Side-chain replacements in a nanobody modelled against DinB

The target was the bacterial damage-inducible protein DinB: MNLHELQTLVDYHYWARDRLLDAVERLSPEQLTRDLGNSFPSIRDTLVHLYGAERIWCARWEAVEAPPRPDPGAFADLAAIRRAWSDLEGKVRAVLDRLGEGGLTRSIAYRTMDGTPASQPFWQMLQHVVNHGSYHRGQVTTMLRQLGAAPARSMDLIAFYRERAA

The starting nanobody, numbered sequentially along the chain like the target: QVQLQESGGGLVQPGGSLRLSCAASGSDVSIYYSGWYRQPPGKQREWVATISITGLIVYADSVKGRFAISRDNAKNTVYLQMNDLKPEDTAVYYCNAYYNYRRSWGQGTQVTVSS

The predicted pose of the binder on its target:
Amino acid sequence: MNLHELQTLVDYHYWARDRLLDAVERLSPEQLTRDLGNSFPSIRDTLVHLYGAERIWCARWEAVEAPPRPDPGAFADLAAIRRAWSDLEGKVRAVLDRLGEGGLTRSIAYRTMDGTPASQPFWQMLQHVVNHGSYHRGQVTTMLRQLGAAPARSMDLIAFYRERAA
Amino acid sequence: QVQLQESGGGLVQPGGSLRLSCAASGSDVSIYYSGWYRQPPGKQREWVATISITGLIVYADSVKGRFAISRDNAKNTVYLQMNDLKPEDTAVYYCNAYYNYRRSWGQGTQVTVSS
């Protein structure tokens, strides 16, 4: 996977995030935090998990100590989540720009959350972040339906590519 | 759509300075990320510096301490201050910006560092 393809995948990741967040923005504060009995109980819990996982990966790419998992309760509202995620997006894009074409296939050493040493090519780690995003965006889509809320606009990867071709 | 126009290039002696400007125009201009790239003669385009919407700044190792990227949101303009210029900095300099999850490029401005 080359630099342009990875940059496009990152563009997709944040395009899909923002489409989902636009749908979530229409919820009341009670709906955002309602326990719906999923892996992460509420939409807020799921979004904060997704943000937090991406933040940990970014710390690994920056070769800094990974921060602790964020507390969902520390985010007063969706606007707070959007602000934190916009800052993180800046860091993710800067990592990709810094590594450039030559850095995509180089392995980055890190430790898993249980302390096990691991190593992966950067492009695989970034692909995982995008794939992990799609997994949890699907869970949030289901929670929107459980709440009887309007769905997000399509977040299909092919829909993104079609828009870029138009 | 965002349209980008670079300016401020020119001929300069080694050790000199130049300031590049990148003006953005278009409806709905919320520039998400901005950066500078350069294409040296006969080489591929390479990244120089990035400034994010939140003000995070990152530089290529080859320009750290010599170049400074900045942004004036009121003028919708991104700058690259280039100090202590070297012959290897000779290139066409391009700015880019992300808008609506799409990258836009300027047409470029020539910088020539010649002894």

All structures and binding outcomes in this document were computed rather than measured.

The first variant carried Y98W in CDR3 of the nanobody, where the tyrosine had rested against R93 of the target. Predicted binding diminished relative to the starting design, which remained the reference. The variant could not be placed reliably on the target, so its contacts were unknown. An indole ring is larger than a phenol and lacks its hydroxyl, and either difference may have been unwelcome here.

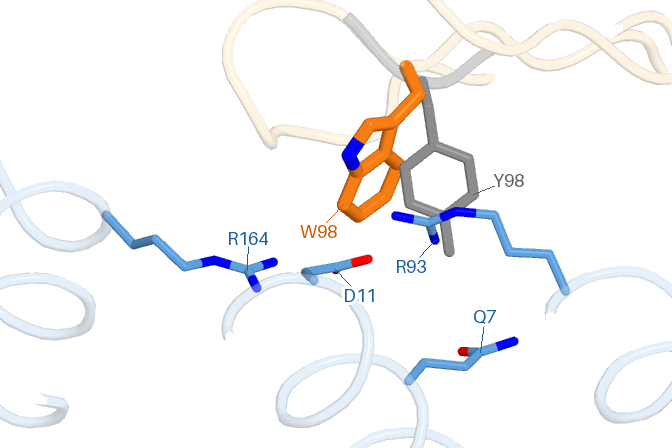
Y98W near target Q7, D11, R93 and R164, with the old side chain in gray, the new one in orange and target residues in blue. Throughout, dashed lines are the polar contacts of just the one model drawn; the discussion ignores those that don't recur across predictions.

Y32D, in CDR1, replaced a tyrosine that only grazed target E89. Predicted engagement of the target waned, and the replacement was dropped. Again no dependable binding mode emerged. A carboxylate next to E89 would bring two negative charges together, a plausible reason for the loss.

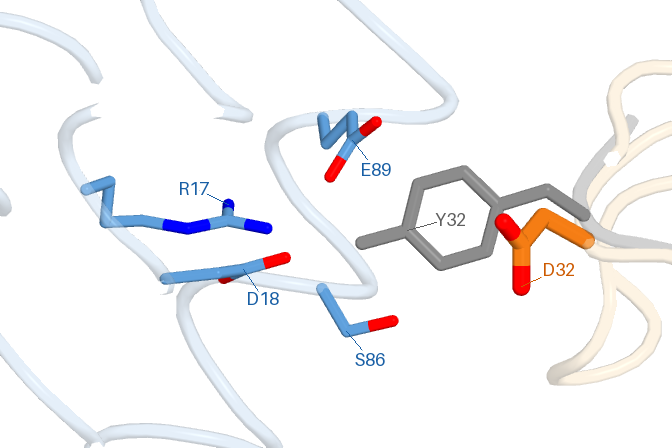
Y32D with target R17, D18, S86 and E89.

Y32N exchanged the same tyrosine, with its marginal contact to target E89, for an amide. The modelled interaction benefited greatly, and this variant became the reference. N32 made no lasting contact with the target, so no new bond accounted for the gain. Since aspartate is almost the same size, the contrast suggested that a neutral side chain suited this acidic neighborhood better than a negative one.

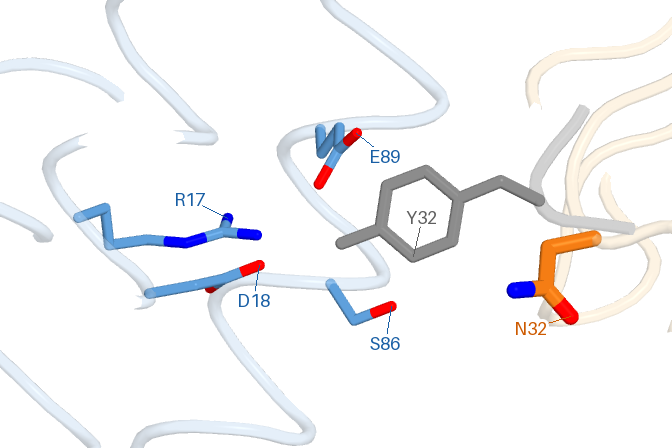
Y32N with target R17, D18, S86 and E89.

The next variant combined Y33F+S52D+Y101F+R103H. In the reference, Y33 of CDR1 lay against target G90 and R93 and hydrogen-bonded to D97 and the backbone of R93 and A94, while S52 of CDR2 brushed G90. In CDR3, Y101 lay against target Y14, W15 and D18, bonding to D18 and, through its backbone, to R164; R103 formed a salt bridge with D97. Predicted binding diminished sharply, and the set was discarded. No reliable complex was obtained. Two hydroxyls and a positive charge had gone and an acid had arrived, so the loss could not be assigned to any one replacement.

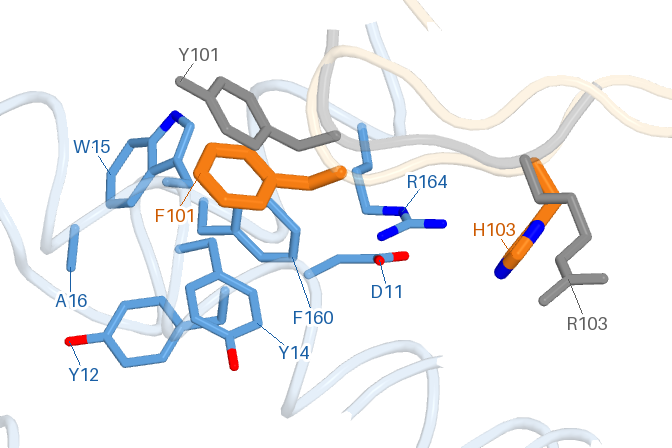
Y101F and R103H, with the variant laid onto the reference pose, near target D11, Y14, W15, F160 and R164.

S30G+N32F+V58L changed two CDR1 residues that had no persistent target contact and a CDR2 valine that just reached target A94. Computed engagement waned, leaving the reference in place. L58 settled against A94, while G30 and F32 stayed clear of the target. Nanobody R102 gained a hydrogen bond to the backbone of target E163, but R103 lost its salt bridge to D97, which may have outweighed the additions.

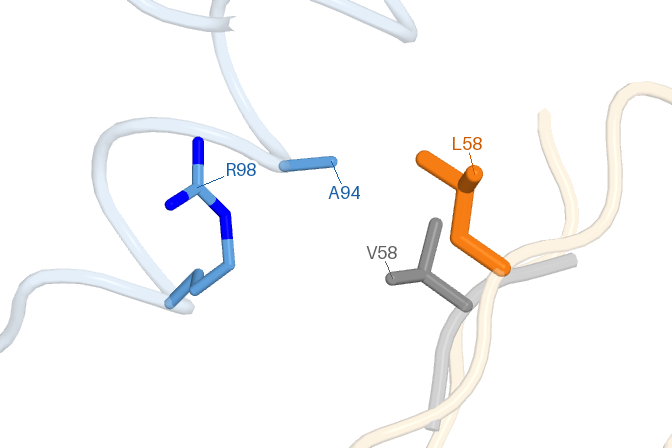
V58L with target A94 and R98.

In N32F+S52V+V58L, the outgoing N32 had no regular partner, and S52 and V58 only skimmed target G90 and A94, respectively. The predicted interaction benefited, and all three replacements entered the reference. F32 now lay against target S86 and E89, L58 leaned on K91, and V52 lightly touched S86 and G90. Nanobody Y98 gained a hydrogen bond to target D11, and Y33 lost its bond to the A94 backbone. Nonpolar groups can cover the exposed helix surface at a glycine and the hydrocarbon stem of a lysine, which may have helped. The only differences from the preceding variant were at positions 30 and 52, so the effect of F32 and L58 seemed to depend on their context.

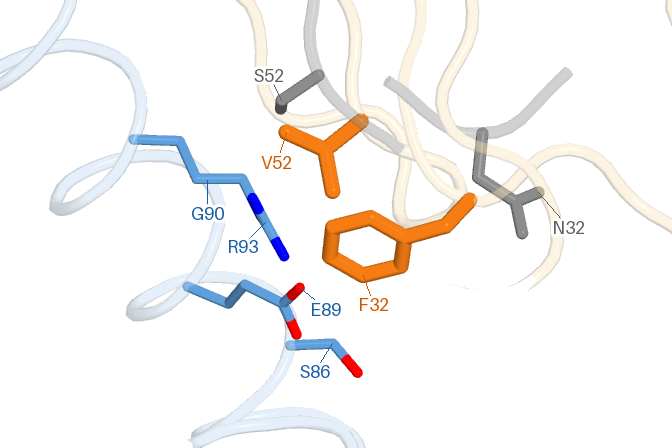
N32F and S52V with target S86, E89, G90 and R93.

S34M replaced a CDR1 serine that made no sustained contact with the target. Predicted binding was enhanced, and the methionine was kept. M34 did not reach the target either, but its neighbors rearranged. Y33 left target R93 to lie against E89, hydrogen-bonding to it and to the S86 backbone, while F32 lost its contacts with S86 and E89. The benefit was presumably indirect, perhaps through firmer support of the loop from within the nanobody.

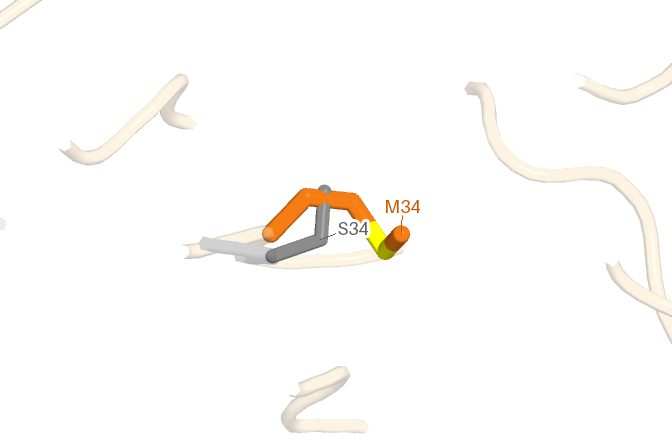
S34M, with no target residue close enough to be drawn.

Y99W enlarged a CDR3 residue that had no stable target contact. Modelled engagement persisted essentially unchanged, and the reference retained its tyrosine. W99 also stayed off the target. Nanobody F32 returned to target S86 and E89, and Y33 moved back to R93, suggesting that the two CDR1 arrangements were of similar value.

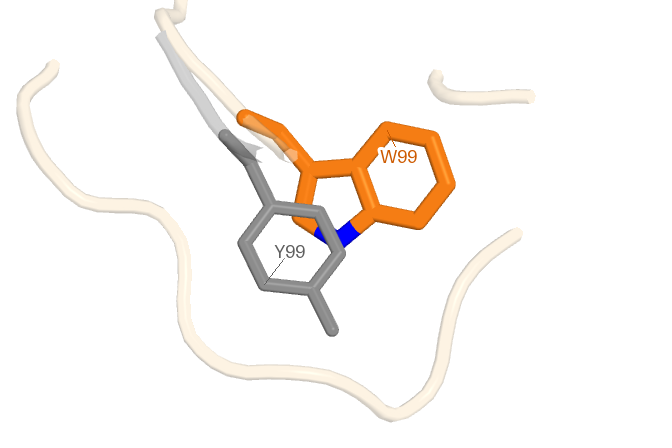
Y99W, with no target residue near enough to appear.

V52I added one carbon to the CDR2 valine that lightly touched target S86, D87 and G90. The predicted interaction suffered severely, and valine stayed. I52 pressed more closely on D87 and G90, so closer contact did not mean a better outcome. The space against the helix may have been too shallow for isoleucine, or the extra carbon may have deprived D87 of water.

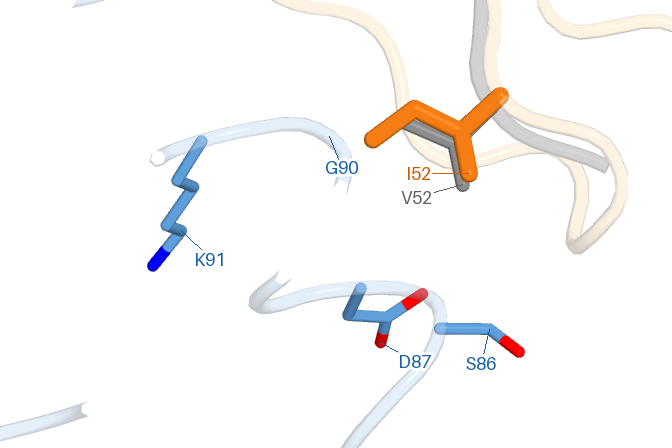
V52I with target S86, D87, G90 and K91.

L58Y substituted an aromatic ring for the leucine that rested on target K91. Predicted binding fell steeply, and the replacement was not adopted. Y58 spread over target G90, K91 and A94. Meanwhile nanobody Y33 gave up S86 and E89 for R93 and D97, and F32 regained E89. The rigid ring may have been too bulky to let the nanobody sit well against the helix, although the contacts alone did not show this.

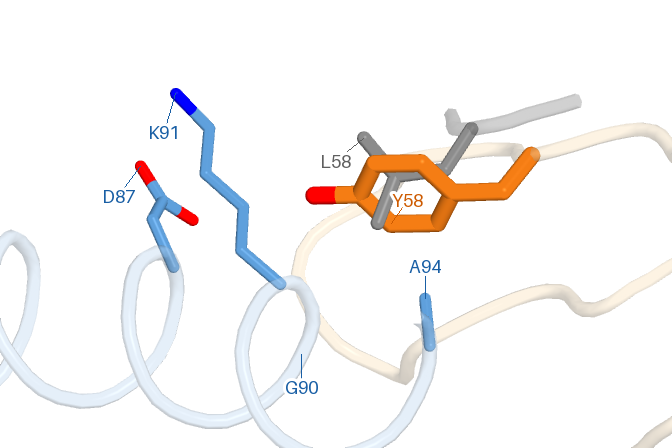
L58Y with target D87, G90, K91 and A94.

R103V removed the CDR3 arginine that paired with target D97 while lying near the similarly charged R93. Computed engagement waned markedly, and arginine was retained. V103 found no partner, and nanobody I53 lost its contact with target S86. New contacts from Y33 to target R93, W47 to R98 and L56 to K91 did not compensate. The salt bridge was apparently worth much more than any repulsion from R93 cost.

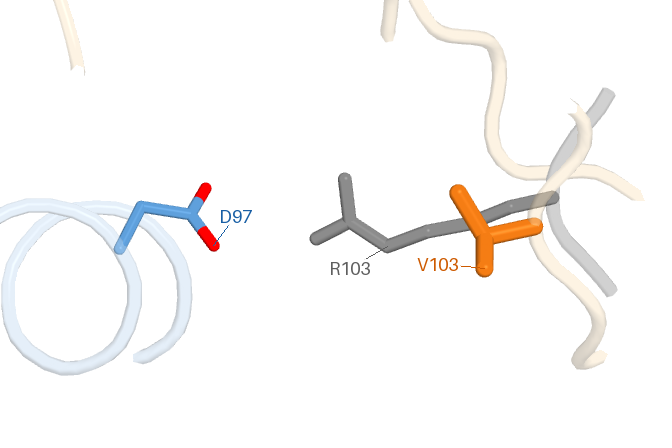
R103V with target D97.

R102G deleted the adjacent arginine side chain, at a residue that hydrogen-bonded to the backbone of target R164 despite their like charges. The modelled interaction suffered, and the reference stood. G102 only brushed target D11; nanobody F32 regained S86 and E89, and I53 left S86. The lost hydrogen bond probably mattered, and glycine may also have loosened the loop.

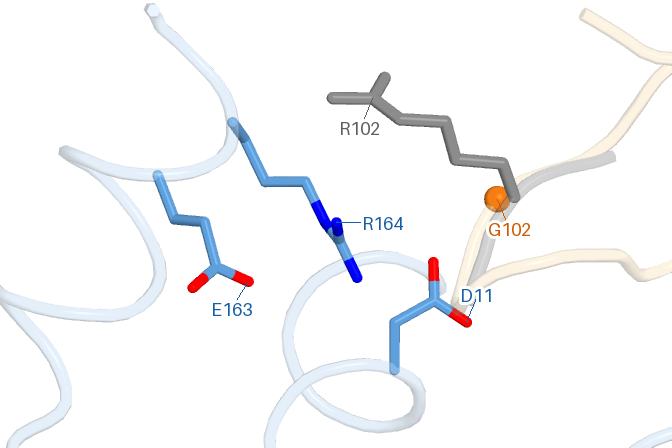
R102G with target D11, E163 and R164.

D28V+S30G+Y33S+I57L altered three CDR1 residues and one in CDR2. Only Y33 had engaged the target, lying against E89 and G90 and bonding to E89 and the S86 backbone. Predicted binding was enhanced, and this variant became the reference. None of the four new residues made a consistent target contact, but F32 now covered target S86, E89 and G90, while I53 withdrew from S86. Shortening residue 33 may have cleared room for F32, though the four replacements could not be credited separately. In this setting, the hydrogen bonds of Y33 were dispensable.

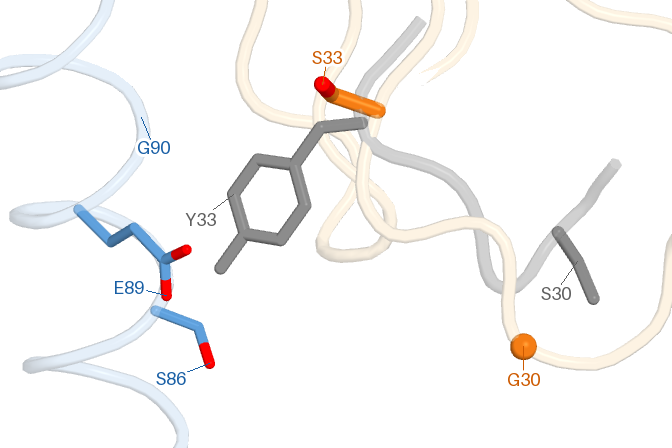
Y33S and S30G with target S86, E89 and G90.

I53N made polar a CDR2 residue that by then had no regular target contact. Predicted engagement stayed about the same, and the reference kept isoleucine. N53 came only faintly into contact with target S86, consistent with a tolerant position at the rim of the interface.

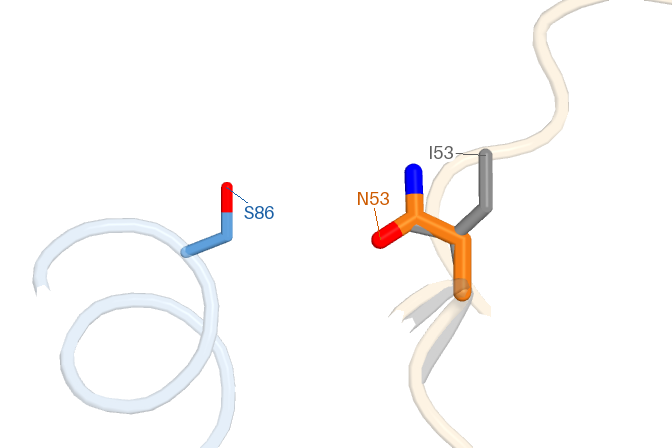
I53N with target S86.

L58G removed the side chain that lay across target G90 and K91. The predicted interaction suffered badly, and leucine remained. The variant had no trustworthy placement on the target. Taken with the tyrosine result, this suggested that position 58 needed enough hydrocarbon to cover the helix, but not a large ring.

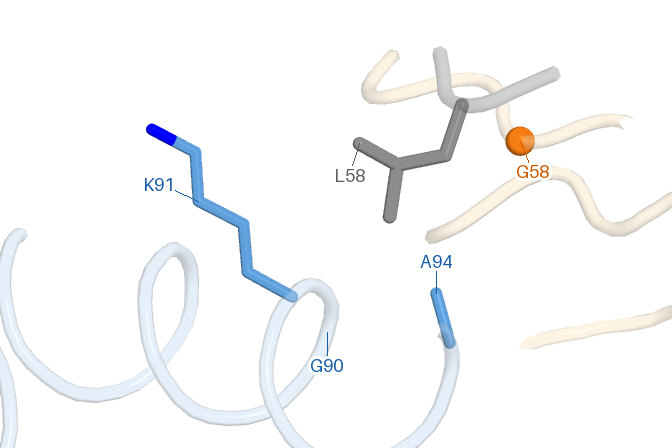
L58G with target G90, K91 and A94.

The best design was thus the one produced by D28V+S30G+Y33S+I57L, differing from the start by D28V+S30G+Y32F+Y33S+S34M+S52V+I57L+V58L. Its predicted binding was far better than that of the starting nanobody, and its interface was modelled with confidence.

Its sequence was: QVQLQESGGGLVQPGGSLRLSCAASGSVVGIFSMGWYRQPPGKQREWVATIVITGLLLYADSVKGRFAISRDNAKNTVYLQMNDLKPEDTAVYYCNAYYNYRRSWGQGTQVTVSS

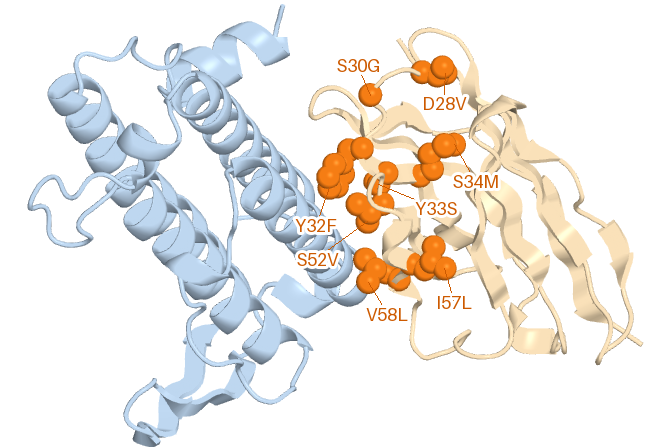
The final complex, with the target in pale blue, the nanobody in pale orange and side chains that differ from the start as orange spheres.

The predictions favored closely sized nonpolar side chains along the target helix from S86 to R98. Nanobody F32 covered S86, E89 and G90 when paired with a small residue at 33, and L58 covered G90 and K91. Valine was preferred to isoleucine at 52, and methionine at 34 helped without touching the target. Four positions on this helix face were never varied, so their importance rested on contacts alone: T54 bonded to target D87, L56 lay on D87 and K91, framework Y37 bonded to D97, and framework W47 lay on A94, D97 and R98.

In CDR3, the predictions favored keeping R103 for its salt bridge to target D97, R102 for its bond to the R164 backbone, and Y98, which bridged D11 and R93. Y101, changed only within a group, held target Y14, W15, D18 and R164 in the final model. Nanobody positions 53 and 99 tolerated the replacements tried. The predictions disfavored an acid at 32, extra bulk at 52 or 98, tyrosine or glycine at 58, and the loss of either CDR3 arginine.